Refining a minibinder against a PA2169 family four-helix-bundle protein

An arginine stood out on one helix of the target, a PA2169 family four-helix-bundle protein from Bacteroidota, where it faced acidic, neutral and basic side chains of a 63-residue minibinder. All structures and binding effects described here were computed, and none was measured.

Target sequence: MKANNEKLIAVLNDLIRINYDRIEGYEKAVEEIRDFSEAEIKSIFIKMADDSRKHRTELTQAVVQLGGEPATDTTTAGDIYRVWMDVKTTFAGNDVLASLQLCEYGEDKALEAYKTALATDVTWPTDIRAMIEKERASLKSSHDRIKRYRDEYASAEKSSH

Starting binder: MMTPKERTFRALARADIKQYKRRGKSLEEAIRIRRELVRERHPDLALPREVEERIIRRVWEEV

Backbone model:
């Protein structure tokens, strides 16, 4: 029981850090959007950060319910954190398509983290597992939206050729 | 002893206050933003004003 809950708390904290990375990445990307012609992507990024704030709240509540100490920081040295820092750099360089490709890659890494979490050999409380599955579904929707926007952006650039 | 609701509030505040400090926000801005965000997004986590402000001020000094 206690060893299972310690593993479960560790898994939930990993997901908290992943969501914090995502929050930082999208919010920093929003800060770099200086061109009003990119208002739609700004709105998308705000929505994505907002979704992860909801996930972080839910995960934090779950850790507290299990008697654990919630994580309050990013992964700091994780692959996902590095990807989000590169998004800022590519936006600062006005390479929107490269930035969107990095966002999609970051989304893929977040989905992989959720898949790894759900595969962990623990006894899952039903409500916590359901919560994580719902968050994973939200991340899939976000990934698909970023991919669509990237493809539409690439098509629009071609047409203006 | 902090309640589970207070512990949840504190953890979320700590995460965001680290971010606010990096972005140059003031303590008064942090109090306003945290209280508004909780009411907008997580009203079930709202605490009395005095309790929220006490937690935020303490976290501000710690991070």
């Amino acid at each position: 029981m206690k060893a299972n809950n310690e593993k479960l708390i560790a898994v939930l904290n990993d997901l908290i850090r992943i969501n914090y990375d995502r929050i930082e990445g999208y919010e920093k990307a929003v800060e770099e959007i200086r061109d009003f012609s990119e208002a739609e992507i700004k709105s998308i990024f705000i929505k994505m950060a907002d979704d992860s704030r909801k996930h972080r709240t839910e995960l934090t509540q779950a850790v507290v319910q299990l008697g654990g100490e919630p994580a309050t920081d990013t992964t700091t040295a994780g692959d996902i954190y590095r990807v989000w820092m590169d998004v800022k750099t590519t936006f600062a360089g006005n390479d929107v398509l490269a930035s969107l490709q990095l966002c999609e890659y970051g989304e893929d890494k977040a989905l992989e983290a959720y898949k790894t979490a759900l595969a962990t050999d623990v006894t899952w409380p039903t409500d916590i597992r359901a919560m994580i599955e719902k968050e994973r579904a939200s991340l899939k929707s976000s990934h698909d939206r970023i991919k669509r926007y990237r493809d539409e952006y690439a098509s629009a650039e071609k047409s203006s050729h | 002893m902090m309640t589970p609701k207070e512990r949840t509030f504190r953890a979320l505040a700590r995460a965001d206050i680290k971010q606010y400090k990096r972005r140059g926000k003031s303590l008064e801005e942090a109090i306003r933003i945290r209280r508004e965000l909780v009411r907008e997004r997580h009203p079930d986590l709202a605490l009395p004003r005095e309790v929220e402000e006490r937690i935020i001020r303490r976290v501000w000094e710690e991070v």

That arginine, target Arg53, formed a salt bridge with binder Asp16, hydrogen-bonded to binder Gln19 and lay near binder Arg34. Each step mutated the running best, initially the starting binder, and was compared with it. Only improvements were carried forward.

Step 1. T8I and Q19K, both in the binder's first helix, were computed to be strongly unfavorable. Thr8 had rested against target Gln61, while Gln19 had hydrogen-bonded to target Glu24, Glu27 and Arg53. No reliable binding arrangement emerged. Lysine may have suited the glutamates but repelled the arginine, though either mutation could have been responsible.

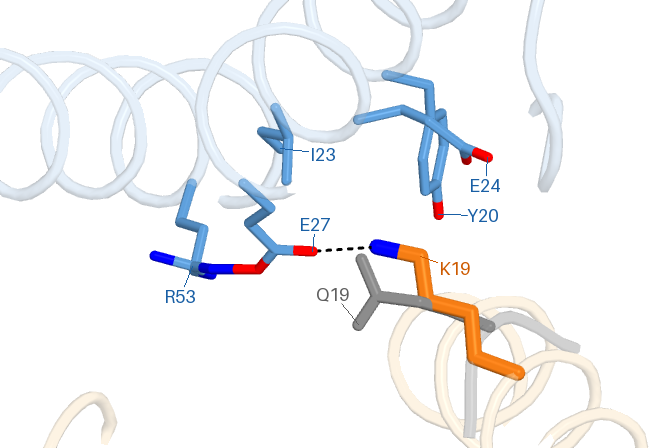
Q19K, with the old side chain in gray, the new one in orange, and target residues including Glu24, Glu27 and Arg53 in blue. These views use one predicted model apiece and draw its polar contacts as dashes; some don't hold up in repeat predictions, and the text doesn't count them.

Step 2. L12F and R23N made the design far less likely to bind, by the model. From the first helix, Leu12 had packed against target Arg56, Thr57 and Thr60, and Arg23 had paired with target Glu27 and Glu31. The variant could not be placed with confidence, perhaps because the ring crowded the leucine's site while asparagine lacked arginine's reach.

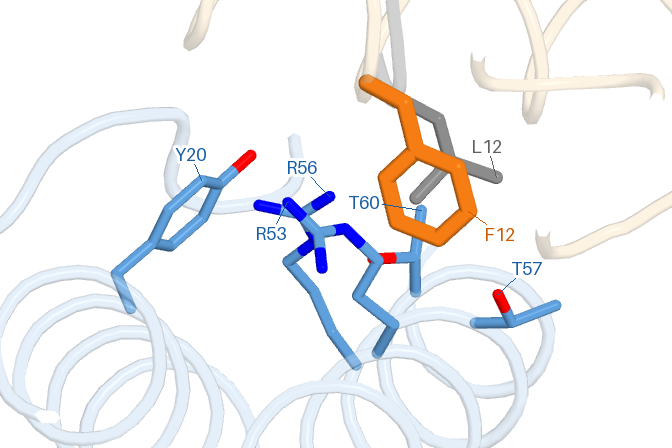
L12F beside target Arg56, Thr57 and Thr60.

Step 3. L37M and R41L, in the second helix, were computed to be favorable and entered the running best. Met37 leaned on target Arg53, which Leu37 had only grazed. Leu41 traded arginine's salt bridge to target Asp50 for packing against Asp50, Arg53 and Lys54. Charged side chains have hydrocarbon stems, and covering these may have outweighed an exposed ion pair.

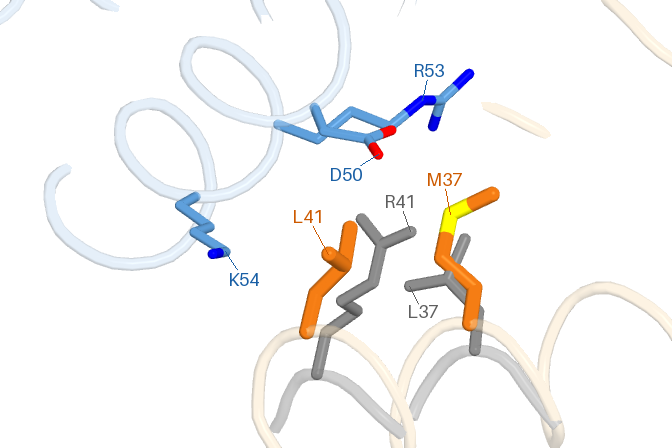
R41L and L37M with target Asp50, Arg53 and Lys54.

Step 4. With T8I, D16N and M37L, binding became much less likely, by the model. Thr8 had contacted target Gln61, Met37 had lain against target Arg53, and Asp16 had formed salt bridges with target Arg53 and Arg56. Asparagine kept aspartate's shape without its charge, a plausible cost, but the predicted complex was too uncertain to confirm this.

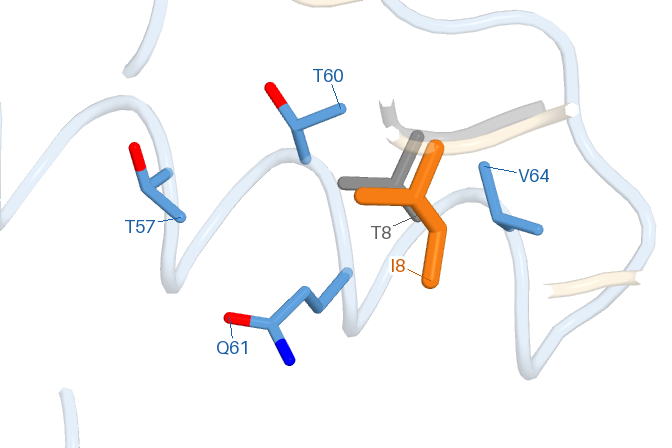
T8I near target Thr60, Gln61 and Val64.

Step 5. A15T, R23E and L45F were computed to be very unfavorable. Thr15 gained a hydrogen bond to the backbone of target Thr72 but lost Ala15's backbone hydrogen bond to target Tyr20. Glu23 turned a salt bridge with target Glu31 into a meeting of negative charges, a likely penalty. In the binder's loop, Phe45 kept leucine's contacts with target Thr57 and Gln61.

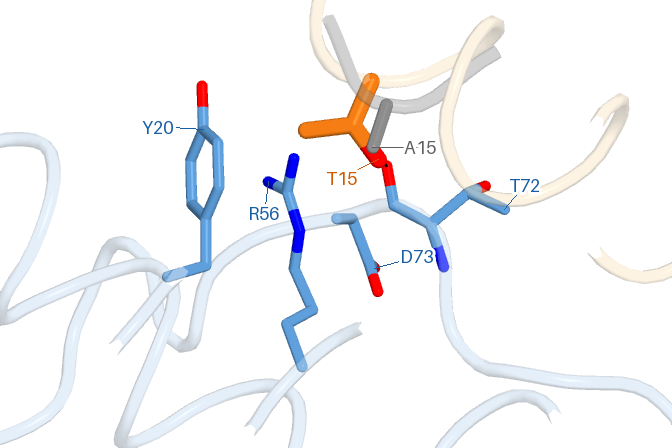
A15T beside target Tyr20, Arg56 and Thr72.

Step 6. R23M and L45I left the design less likely to bind, by the model. Met23 relieved arginine's like-charge approach to target Lys28 but gave up the salt bridge to Glu31, which it merely brushed. Ile45 lost most of leucine's packing on target Thr57 and Gln61. A new hydrogen bond from binder Asp44 to target Gln61 apparently did not compensate.

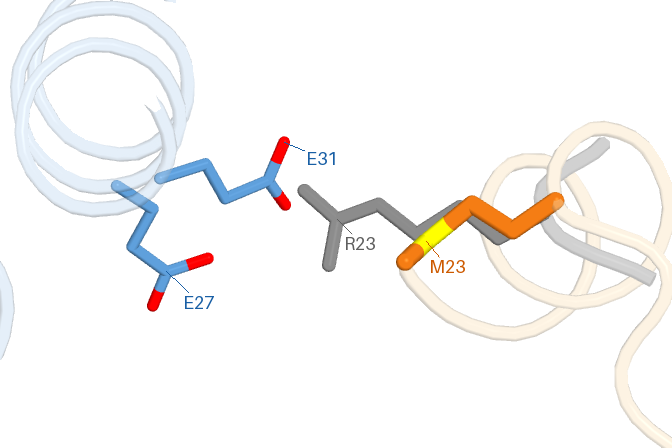
R23M with target Glu27 and Glu31.

Step 7. The pair A15V and L41K was computed to be highly unfavorable, and gave no dependable complex. Ala15 had sat against target Tyr20 and Thr72, where a branched valine may have been too bulky. Leu41 had covered target Asp50, Arg53 and Lys54, so lysine would have brought positive charge to an already basic patch.

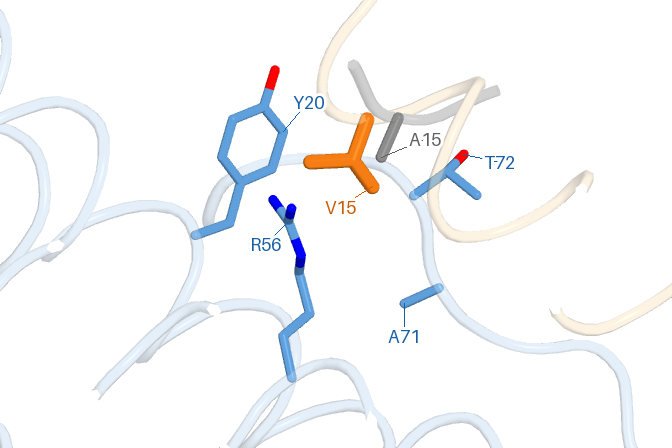
A15V near target Tyr20, Ala71 and Thr72.

Step 8. Q19V and M37I were computed to be roughly neutral and were not kept. Val19 exchanged glutamine's hydrogen bond to target Glu24 for contact with target Tyr20, while Ile37 packed against target Arg53 as methionine had. Both positions seemed to tolerate a branched hydrophobic residue, unless opposing effects cancelled.

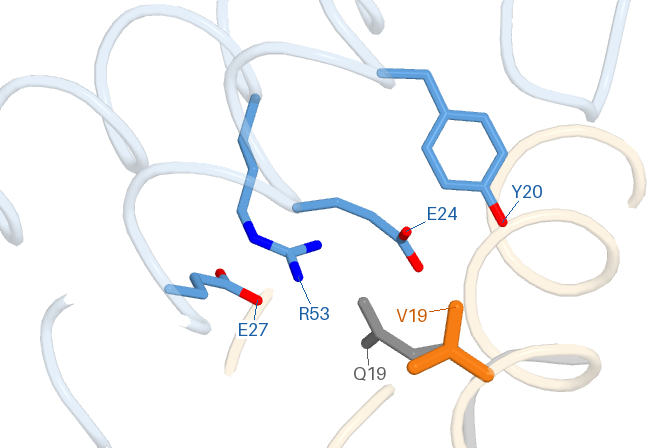
Q19V among target Tyr20, Glu24, Glu27 and Arg53.

Step 9. L12N, D16Y and D44Q made binding far less likely, by the model, and left the binder's placement unresolved. Asp44 had hardly touched target Gln61. The likelier costs were therefore the removal of Leu12's hydrophobic surface from target Arg56, Thr57 and Thr60, and of Asp16's charge from beside the target's arginines.

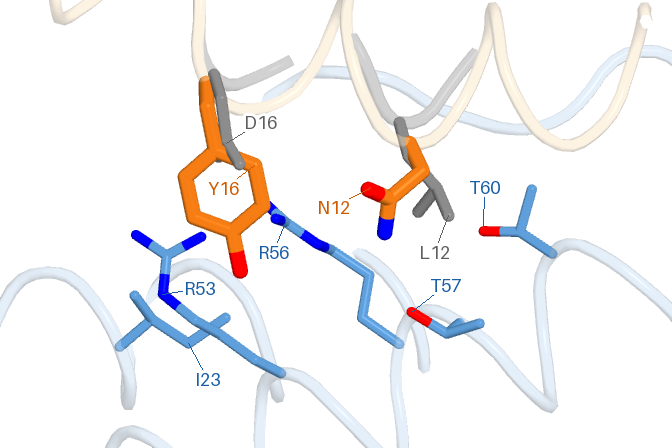
D16Y and L12N, with the variant laid onto the earlier design's pose, near target Arg53, Arg56, Thr57 and Thr60.

Step 10. A15G and H42F made the design more likely to bind, by the model, and both were carried forward. In the loop, His42 had packed only against target Thr57, whereas Phe42 also reached Arg53 and Lys54. Gly15 gave up most of alanine's contact with target Tyr20 and Thr72. Meanwhile, binder Arg22 gained a salt bridge to target Asp73, and binder Arg34 no longer lay near target Arg53. Broader packing or a small resettling of the helix could have explained the gain.

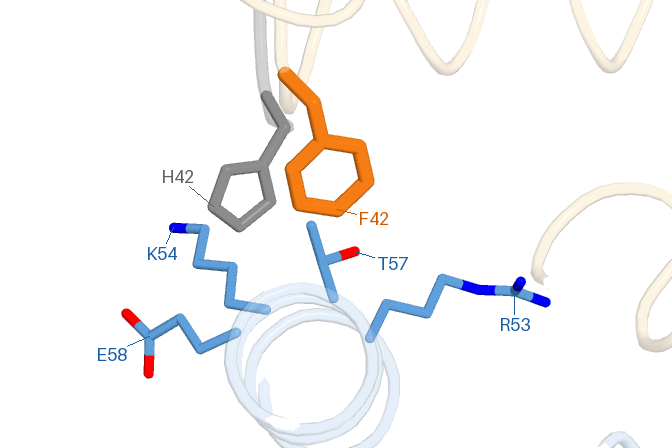
H42F with target Arg53, Lys54 and Thr57.

Step 11. T8W and K18L were computed to be sharply unfavorable. Leucine's side chain could not replace Lys18's hydrogen bond to target Thr72, and tryptophan may have been too large for Thr8's place against target Gln61. With no trustworthy structure, both explanations remained conjecture.

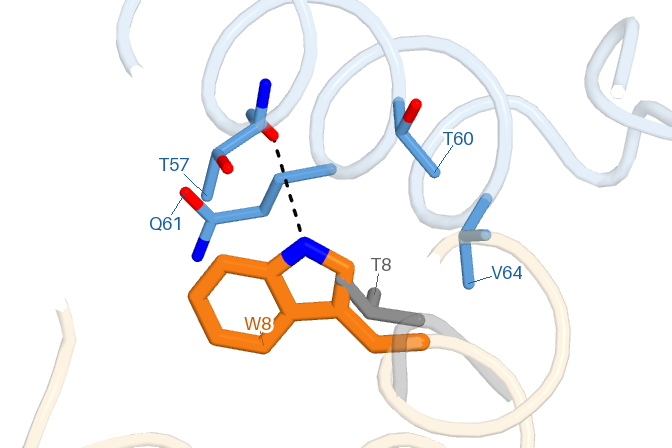
T8W beside target Thr60, Gln61 and Val64.

Step 12. After R7K, D16H and K18H, the design was much less likely to bind, by the model, and had no well-defined position on the target. Arg7 had contacted target Val64 and hydrogen-bonded to the backbone of Gly68, Asp16 had paired with target Arg53 and Arg56, and Lys18 had bonded to target Thr72. The replacements were polar too, but probably lacked the required charge or reach.

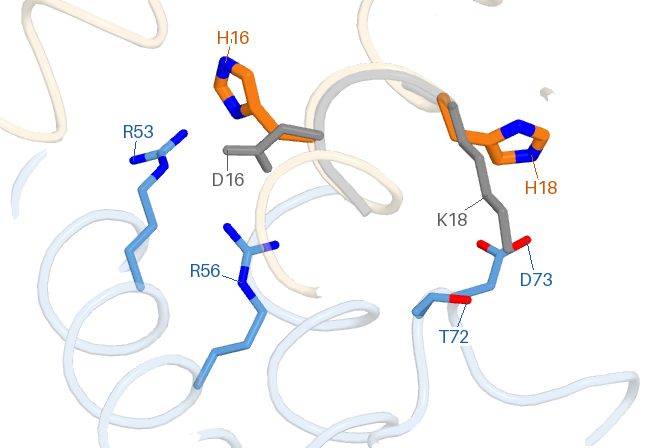
D16H and K18H with target Arg53, Arg56, Thr72 and Asp73.

Step 13. R23F, R34V and M37L were together computed to be favorable, giving a new running best. Phe23 lay across target Glu24, Glu27, Lys28 and Glu31, replacing arginine's mixture of attraction and repulsion with packing. Val34 made no lasting target contact but removed a positive charge from near target Arg56, and the restored Leu37 still met target Arg53. Binder Gln19 also regained its hydrogen bond to Arg53. No single mutation could be credited.

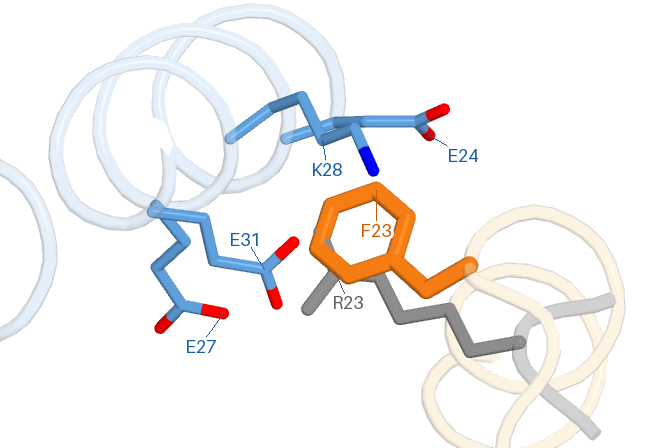
R23F with target Glu24, Glu27, Lys28 and Glu31.

Step 14. The reversions F23R and F42H left binding about as likely as before, by the model, and were not adopted. Arg23 replaced the ring's broad packing with salt bridges to target Glu24 and Glu27, though it approached Arg53. His42 lost contact with target Lys54 but hydrogen-bonded to Thr57. This variant differed from the start only by A15G, R34V and R41L, suggesting that this trio sufficed for most of the predicted gain so far.

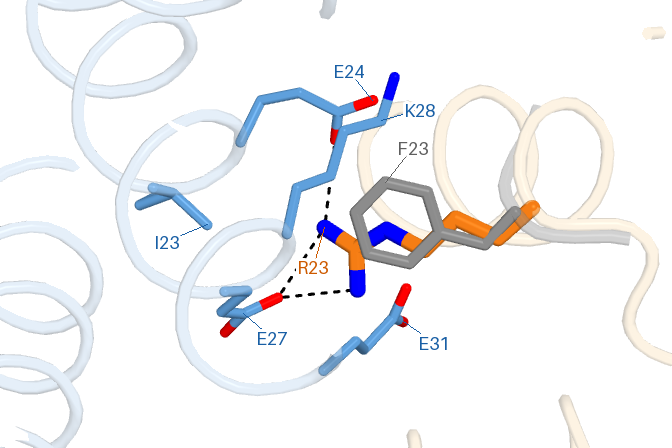
F23R beside target Glu24, Glu27, Lys28 and Glu31.

Step 15. D16M, R22K and F23Q were computed to be heavily unfavorable, with no credible docking. Methionine could not maintain Asp16's salt bridges to target Arg53 and Arg56. Lysine may have spanned target Glu24 and Asp73 less well than Arg22, and glutamine offered less surface than Phe23 to the target helix around Glu27.

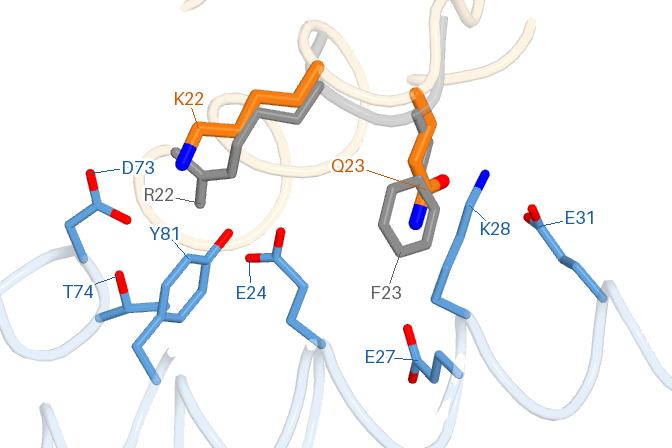
F23Q and R22K, with the variant laid onto the earlier design's pose, near target Glu24, Glu27, Glu31 and Asp73.

Step 16. R7F, L41N and L45Q lowered the likelihood of binding, by the model. Phe7 packed against target Val64 and Pro70 but lacked arginine's hydrogen bond to the Gly68 backbone. Asn41 touched target Lys54 instead of Asp50 and Arg53. Either loss could have mattered, whereas position 45 was peripheral both before and after.

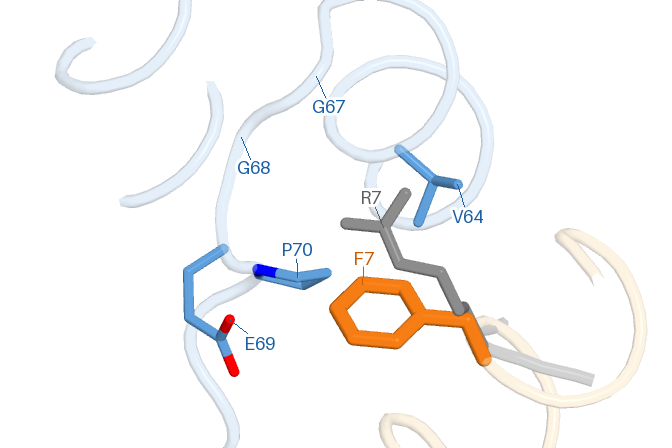
R7F near target Val64, Gly68 and Pro70.

Step 17. G15A and D16I were computed to be strongly unfavorable, and no convincing complex formed. Gly15 had only skimmed target Tyr20, Arg56 and Thr72, and earlier designs had accommodated alanine there. Suspicion thus fell on isoleucine, which removed Asp16's charge pairing with target Arg53 and Arg56.

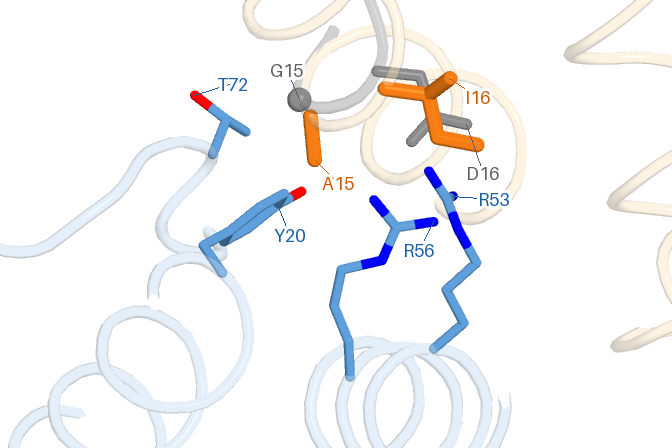
G15A and D16I, with the variant laid onto the earlier design's pose, beside target Tyr20, Arg53, Arg56 and Thr72.

Step 18. D16K and L37E produced a design far less likely to bind, by the model. The binder adopted a different pose, in which Lys16 paired with target Asp86 and Glu37 grazed target Arg82. Both positions had previously contacted target Arg53, and reversing the charge at position 16 plausibly drove them away.

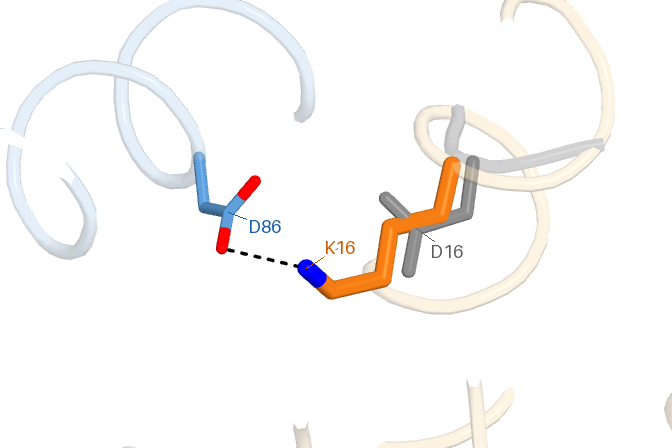
D16K with target Asp86, the old binder laid onto the new pose.

Step 19. G15Q and L37E were computed to be very unfavorable. Where glycine had made little contact, Gln15 hydrogen-bonded to target Tyr20, Arg56, Thr60 and the Ala71 backbone, and Glu37 added a salt bridge to the packing on target Arg53. However, binder Leu12 lost contact with target Arg56, as did binder Phe23 with target Glu31. Glutamine may have wedged the helix outward, but the contacts did not readily explain so large a decline.

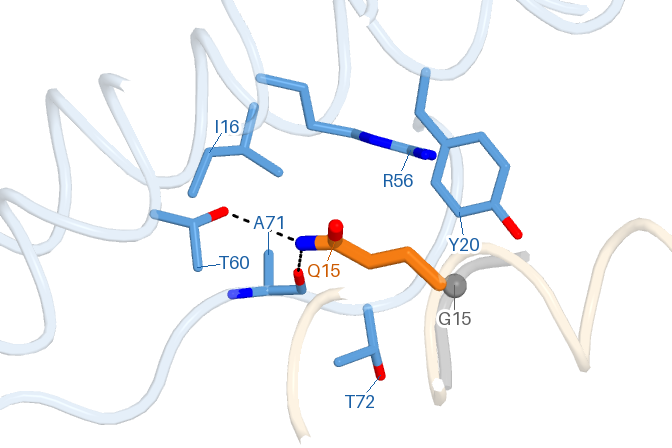
G15Q among target Tyr20, Arg56, Thr60 and Ala71.

The overall best was the design from step 13, which was far more likely to bind than the start, by the model, and had a confidently predicted interface. It carried A15G, R23F, R34V, R41L and H42F, with position 37 back at leucine.

Final binder: MMTPKERTFRALARGDIKQYKRFGKSLEEAIRIVRELVRELFPDLALPREVEERIIRRVWEEV

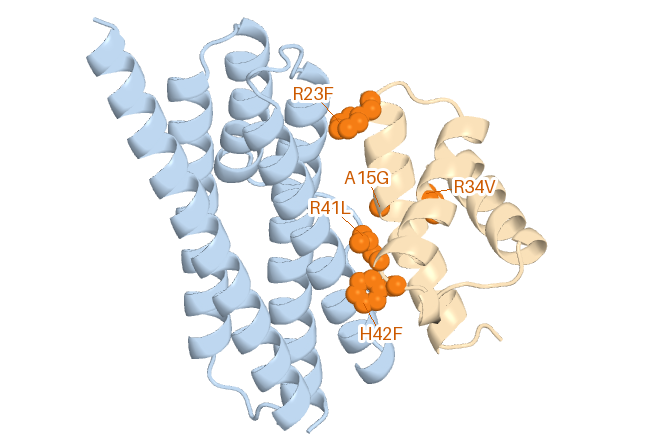
The final complex, with the target in pale blue, the binder in pale orange and the side chains that differ from the start as orange spheres.

Above all, the predictions favored keeping binder Asp16 opposite target Arg53 and Arg56. Every variant that replaced it fared far worse, although each carried other mutations. Nearby, they favored leucine at position 12 and a very small residue at 15, where threonine, valine and glutamine all accompanied large declines. The rest of the first helix supplied long polar side chains, with Arg7 reaching target Gly68, Lys18 reaching target Thr72, Gln19 linking target Glu27 and Arg53, and Arg22 pairing with target Glu24 and Asp73.

On the second helix, the predictions favored hydrophobic residues at binder positions 37 and 41, against the stem of target Arg53 and its neighbors, and an uncharged residue at 34. Phenylalanines at 23 and 42 served about as well as the original arginine and histidine together. The changes to avoid, judging from combined mutations, were extra bulk at binder positions 8, 12 or 15, a polar residue at 41, and glutamate at 23 or 37.